# A helical minibinder against an Acinetobacter antitoxin

An arginine in a loop marks one end of the binding site, offering a charged tip and a long stem to pack against. Beside it lies a largely hydrophobic surface built from helices. Both belong to the target, an antitoxin Xre/MbcA/ParS-like toxin-binding domain-containing protein from Acinetobacter.

Target sequence: MTLLEQQAVPTVVLGKSVLRAAKLLSISQSQLAIVLDMDVEAITQLQNQPELDPNSKQGKLALLLIRLYQALHALTGGDQAAMKIFLTSENRVTSGIPIHQIETMSGLISVLNFVEAIV

Starting binder, 84 residues: SNLTKSEKKFRRKVIQKFFSLYLMELVFKKADKEERKKLLKEFEKKLEENKKEMEKLKKIDPKAAQKAEKTALNVLDYMKKNVN

Predicted starting complex, target first:
């Protein structure tokens, strides 16, 4: 078994996974574009042909967002309303509202660190 | 971890209950003074109700228990300081 076979996370799998994570986190198309550092054309193309390079900046942001979704799913048992309450409410530890904080890489990492410290 | 499937399921349920306690802080922040008093009382009741499960979790995964308990105690401290 080669390293290439162990790295079989196709660009399509990453693209589909981040779109599913965004849907389950109740993140709008416009919010997702900001989170992934994409313009309108790029986010539209992602939705139509979900391919995302895991080594790109956008791919690394998508991996972080998917990781955030996985952590919140673990904490809530998949309760989407609970995940939405968390994302849309002021968090005194991260000093902001998570749904807005994830719009930058530093904010996304801060929110992710908070959630993963509980798990 | 060397936890059994049953122990992992138990751990997940306890952690989820304690995250639900954290979410009560978010509701508390939006509440008026009288509602905050009710929420603090409810939080304390739920924390007591979960005490036996937390003690069991401390035996099977003490690090997970410490994290969950620390989160709950931070919420309790915040609510007590902001209820009046």
């Amino acid at each position: 078994m080669t390293l290439l076979e162990q790295q079989a996370v196709p660009t399509v799998v990453l693209g589909k996974s981040v779109l599913r994570a965004a849907k389950l986190l109740s993140i709008s198309q416009s919010q997702l574009a900001i989170v992934l550092d994409m313009d309108v054309e790029a986010i539209t193309q992602l939705q139509n042909q979900p391919e995302l390079d895991p080594n790109s900046k956008q791919g690394k942001l998508a991996l972080l967002l998917i990781r955030l979704y996985q952590a919140l799913h673990a904490l809530t048992g998949g309760d989407q309303a609970a995940m939405k309450i968390f994302l849309t409410s002021e968090n005194r530890v991260t000093s902001g509202i998570p749904i807005h904080q994830i719009e930058t890489m530093s904010g996304l990492i801060s929110v992710l660190n908070f959630v993963e410290a509980i798990v | 971890s060397n936890l059994t499937k049953s122990e992992k399921k138990f751990r997940r349920k306890v952690i989820q209950k304690f995250f639900s306690l954290y979410l009560m802080e978010l509701v508390f922040k939006k509440a008026d003074k009288e509602e905050r008093k009710k929420l603090l009382k409810e939080f304390e009741k739920k924390l007591e109700e979960n005490k036996k499960e937390m003690e069991k979790l401390k035996k099977i995964d003490p690090k997970a228990a410490q994290k969950a308990e620390k989160t709950a105690l931070n919420v309790l401290d915040y609510m007590k300081k902001n209820v009046n």

All structures and binding outcomes here are computed predictions, and none comes from an experiment.

The binder's first helix lays Q16, F19, Y22, L23 and L26 across the site, while its E25 and K29 meet the arginine, target R92. So does Y78, from the binder's third helix. Each mutant is made from and compared with the reference, the best design so far.

## The hydrophobic patch and its surroundings

Problem: Binder F19 nestles among target L75, T76, F86 and I118. What does F19M do?

Solution: The mutant is predicted to bind far more weakly, and no reliable pose emerges. Methionine is hydrophobic too, but its slim, flexible chain probably cannot replace a broad ring.

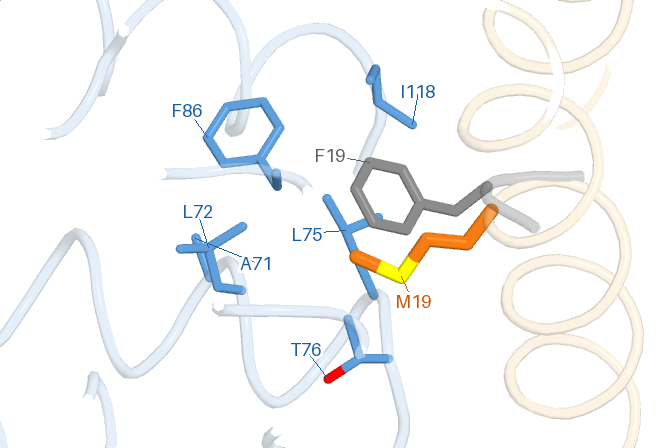
F19M is overlaid on the earlier design's pose, with the old side chain gray, the new one orange, and target residues including L75, T76, F86 and I118 blue. The close-ups each come from a single predicted structure, whose polar contacts are dashed; the description keeps to bonds found in a majority of the models.

Problem: Binder F18 has no lasting target contact, and V75 only grazes target R92. How does F18Y/V75S fare?

Solution: It is predicted to bind more tightly and becomes the reference. Neither new residue steadily touches the target, but binder L23 and L26 now reach target F86, and binder K30 hydrogen-bonds to target S89. The benefit seems indirect and cannot be assigned to either edit.

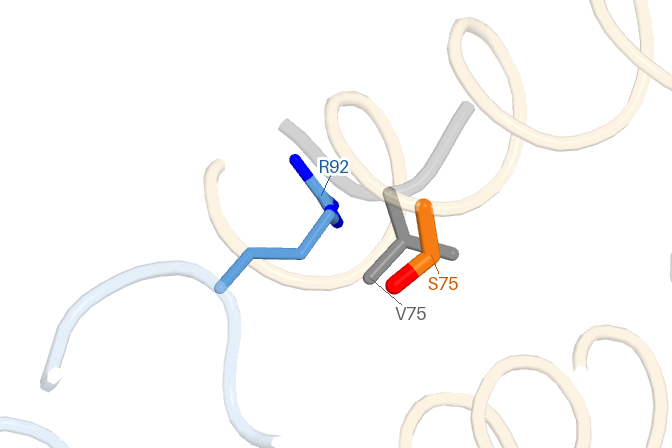
V75S is shown with target R92.

Problem: Binder R12 brushes target A74, while F19 occupies the patch around target L75 and F86. What follows from R12Q/F19H?

Solution: Weaker binding is predicted. Q12 makes no steady contact. H19 touches target L75 and V119 and hydrogen-bonds to the I118 backbone, but lacks the packing on T76 and F86. Binder Y22 also loses its hydrogen bond to target N91. A polar ring may suit this patch poorly, though R12Q could contribute.

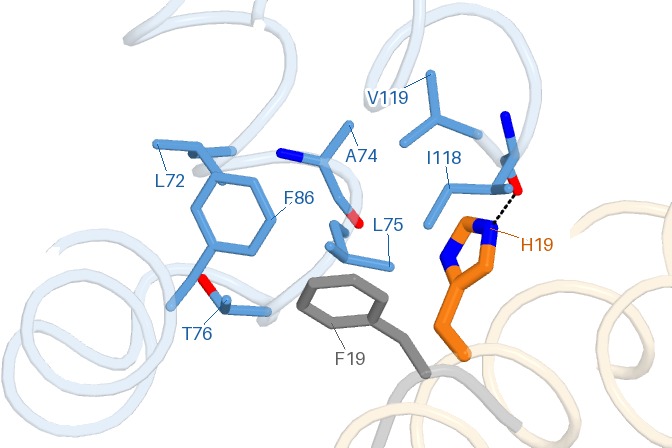
F19H appears among target L75, T76, F86, I118 and V119.

## The rim of the patch

Problem: Binder Q16 hydrogen-bonds to the backbone of target A74 and rests against L75. What happens with Q16Y?

Solution: This mutant is predicted to bind much more weakly and cannot be placed with confidence. A rigid, bulky ring probably cannot reproduce glutamine's bond to the backbone.

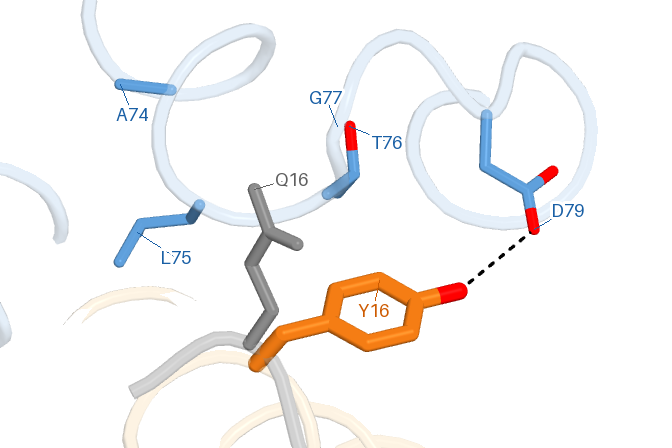
Q16Y is drawn with target A74, L75, T76 and G77.

Problem: Q16F puts a ring without a hydroxyl at the same contact with target A74 and L75. How does it compare with the reference?

Solution: Predicted binding is far weaker, with no dependable pose. Both rings fail, which points to bulk or the missing amide more than to the hydroxyl.

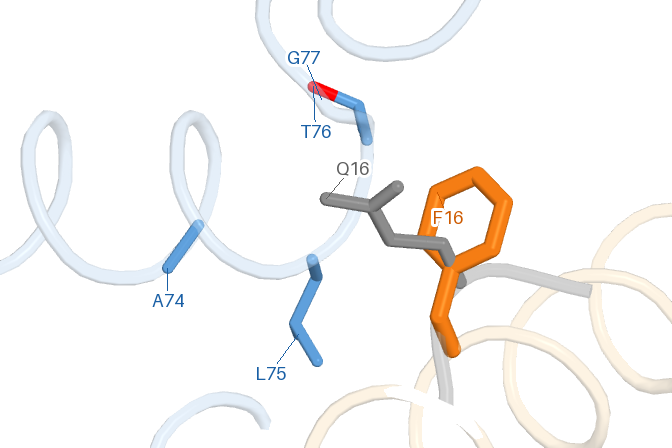
Q16F is drawn with target A74, L75, T76 and G77.

Problem: Binder I15 skims target L75 and I118, and binder N74 just reaches target R92. What does I15L/N74L do?

Solution: The pair is predicted to bind far more weakly. L15 packs against target I118 and V119, and L74 still only grazes R92. However, binder K29 and Y78 lose their packing on target R92, as does binder K30 on target S89. Contact at one end may come at the other's expense.

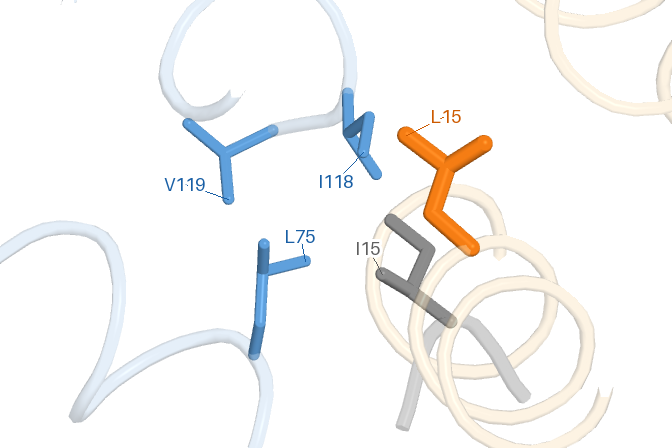
I15L is shown near target L75, I118 and V119.

## The middle of the site and the adjoining loop

Problem: Binder L26 lies against target I85, F86 and S89, and binder K30 touches and hydrogen-bonds to that serine. What is the effect of L26N/K30T?

Solution: Tighter binding is predicted, and both edits join the reference. Of those partners N26 keeps only S89, while T30 has no stable contact. The contacts do not explain the gain, though a small polar residue may suit the loop's edge.

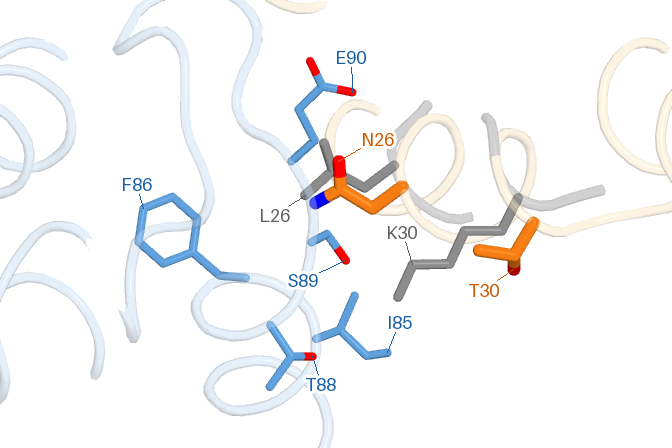
L26N/K30T appears with target I85, F86, S89 and E90.

Problem: Binder Y22 meets target F86 and F114 and hydrogen-bonds to N91, while binder L23 touches target A82 and F86. How does Y22T/L23F fare?

Solution: It is predicted to bind much more weakly, and its placement is uncertain. Threonine is probably too short to stand in for tyrosine, and phenylalanine may crowd the target helix. Either could be responsible.

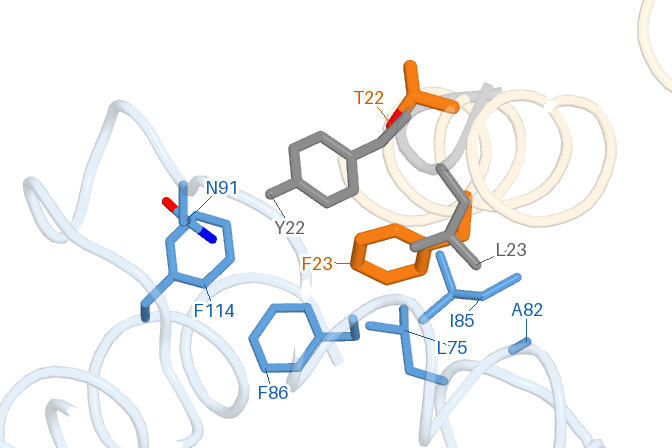
Y22T/L23F is shown with target A82, F86, N91 and F114.

Problem: Binder N26 rests on target S89. What happens when N26L restores leucine while T30 stays?

Solution: Binding is predicted to be far weaker. L26 touches target F86 and S89, binder L23 and V27 reach target I85, and binder K67 bonds to the backbone of target A117. Yet binder Y22 loses its packing on target F86, which may matter more. With T30 present, asparagine is clearly favored over leucine.

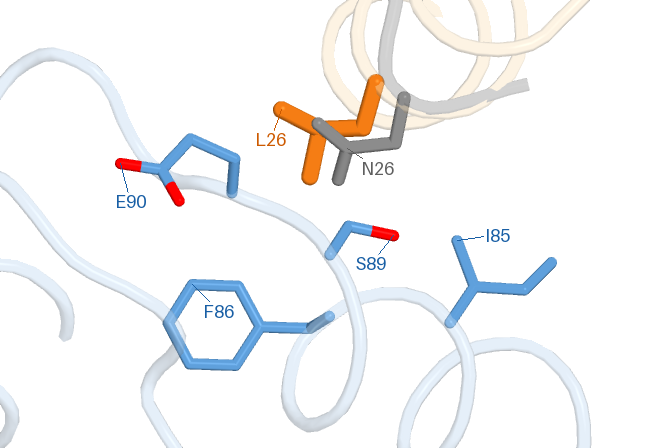
N26L is drawn beside target I85, F86 and S89.

Problem: Binder L23 sits against target A82 and F86. What does L23G do?

Solution: The mutant is predicted to bind far more weakly. G23 has no steady target contact, although binder K67 now touches target A117. Glycine removes hydrophobic packing and may also loosen the helix.

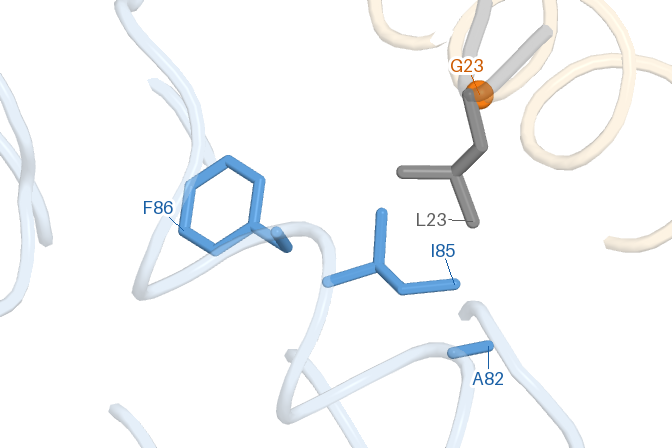
L23G appears with target A82, I85 and F86.

## The third helix and its neighbors

Problem: Binder E25 forms a salt bridge with target R92, and T71, on the binder's third helix, grazes target I118. What follows from E25Y/T71F?

Solution: Much weaker binding is predicted, without a trustworthy pose. Tyrosine cannot supply the bridge's negative charge, and a ring at position 71 may be too bulky, but the two effects cannot be separated.

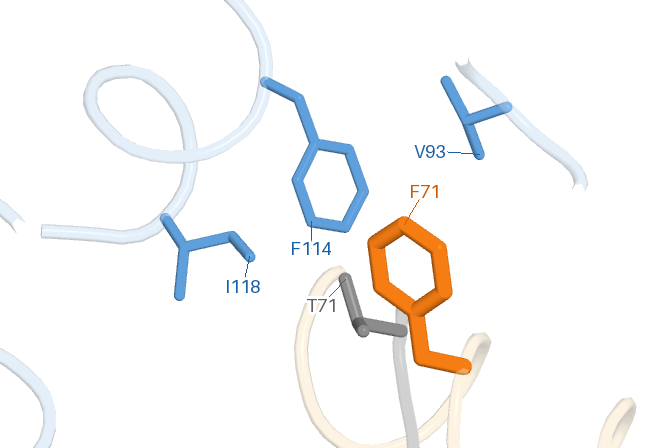
T71F is shown with target V93, F114 and I118.

Problem: Binder L23 contacts target A82 and F86, while binder T71 lightly meets target I118. How does L23F/T71R compare?

Solution: It is predicted to bind far more weakly, and no convincing complex forms in the model. Both mutants containing L23F fare badly, consistent with crowding, though neither isolates it. Arginine's charge beside a hydrophobic surface could also be costly.

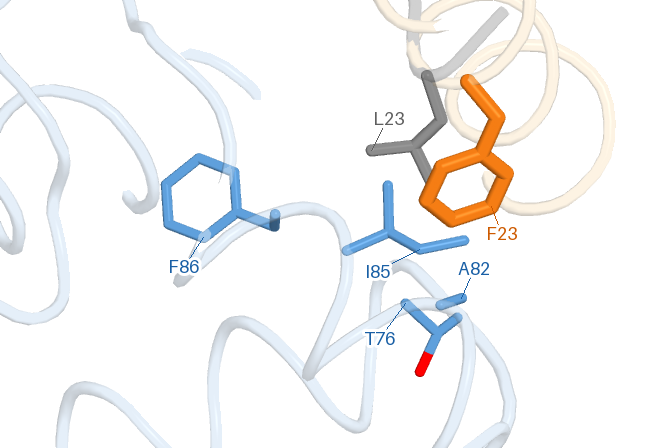
L23F is drawn among target T76, A82, I85 and F86.

Problem: Binder N74 makes only glancing contact with target R92. What does N74Q, one methylene longer, do?

Solution: Predicted binding is much weaker. Q74 touches R92 just as lightly, so the contacts offer no explanation.

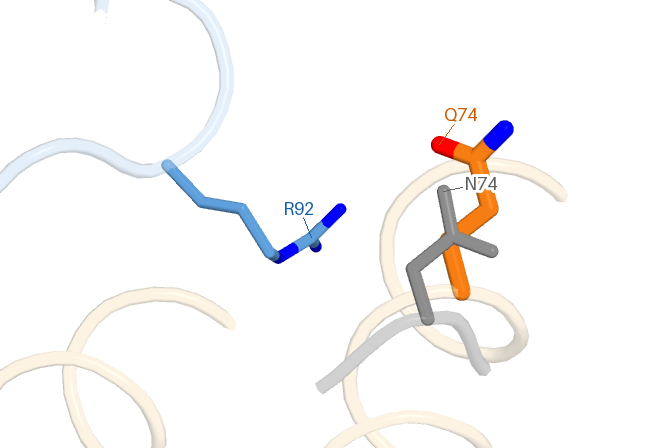
N74Q appears beside target R92.

Problem: Binder T71 scarcely reaches target I118. What is the effect of T71L?

Solution: This mutant is predicted to bind far more tightly and becomes the reference. L71 packs against target F114 and I118, probably extending the hydrophobic interface. Leucine may fit where a ring or a charge does not, although those were tried only alongside other edits.

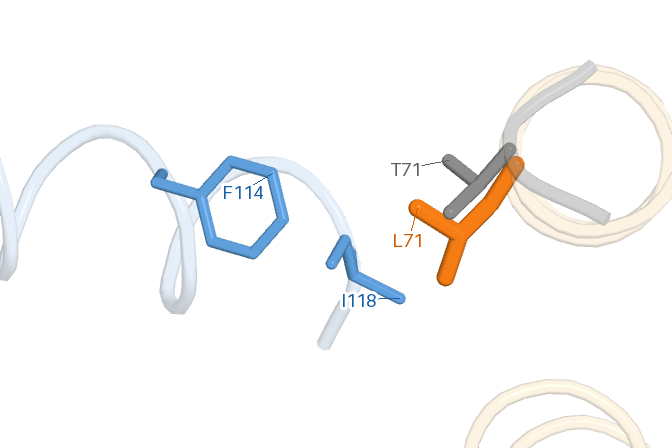
T71L is shown with target F114 and I118.

## Around the loop arginine

Problem: Binder R12 brushes target A74, and binder S75 brushes target R92. How does R12K/S75N fare?

Solution: Far weaker binding is predicted. K12 still only grazes A74, N75 hydrogen-bonds to R92, and binder N26 reaches target I85. Meanwhile binder Y22 and K29 lose their packing on target F86 and R92, respectively. Those losses may outweigh the new bond.

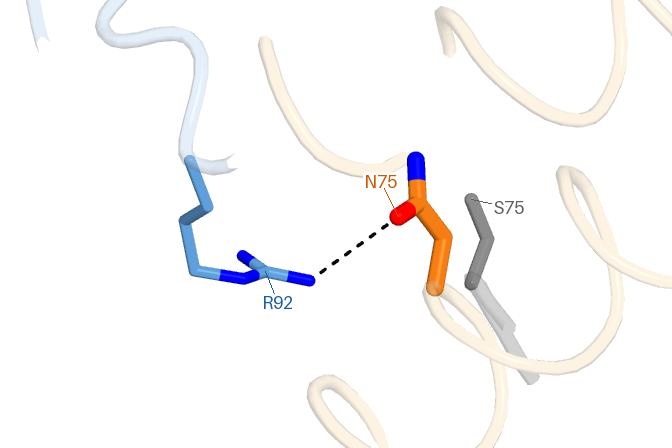
S75N is drawn with target R92.

Problem: Binder N26 touches target S89. Binder K29 hydrogen-bonds to the backbone of target E90 and lies against R92, close to its like charge. What does N26M/K29M do?

Solution: The mutant is predicted to bind more weakly. M26 contacts target I85 and S89, and M29 contacts target E90 and R92. The charge repulsion is gone, but so is the backbone bond, suggesting that this loop prefers polar partners.

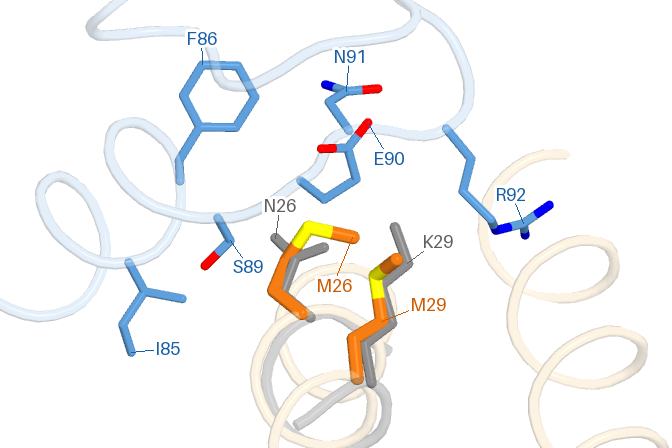
N26M/K29M appears with target I85, S89, E90 and R92.

## The whole interface

The best design carries F18Y/L26N/K30T/T71L/V75S and is predicted to bind far more tightly than the start, in a confidently modelled pose.

Final sequence: SNLTKSEKKFRRKVIQKYFSLYLMENVFKTADKEERKKLLKEFEKKLEENKKEMEKLKKIDPKAAQKAEKLALNSLDYMKKNVN

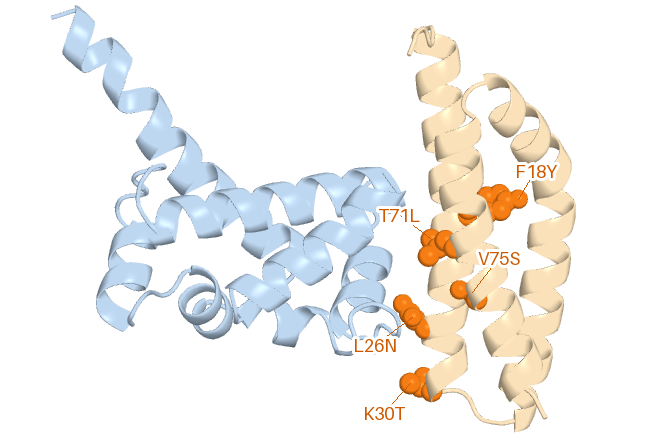
The final complex shows the target in pale blue and the binder in pale orange, with side chains that differ from the start as orange spheres.

The predictions favor a hydrophobic center on the binder: phenylalanine at 19 against target L75, T76, F86 and I118, tyrosine at 22 spanning F86, F114 and N91, leucine at 23 against A82 and F86, and leucine at 71 against F114 and I118.

Around that center they favor polar side chains. Binder Q16 and K29 bond to the target backbone at A74 and E90, binder N26 sits by target S89, and binder E25 and Y78 meet target R92 with a negative charge and a ring.

They disfavor aromatic rings at binder position 16, methionine at 19, glycine at 23, leucine at 26 alongside T30, and glutamine at 74. Extra contacts alone are a poor guide, since mutants that gain them while losing the packing of binder Y22 on target F86, or of binder K29 on target R92, are predicted to bind much more weakly.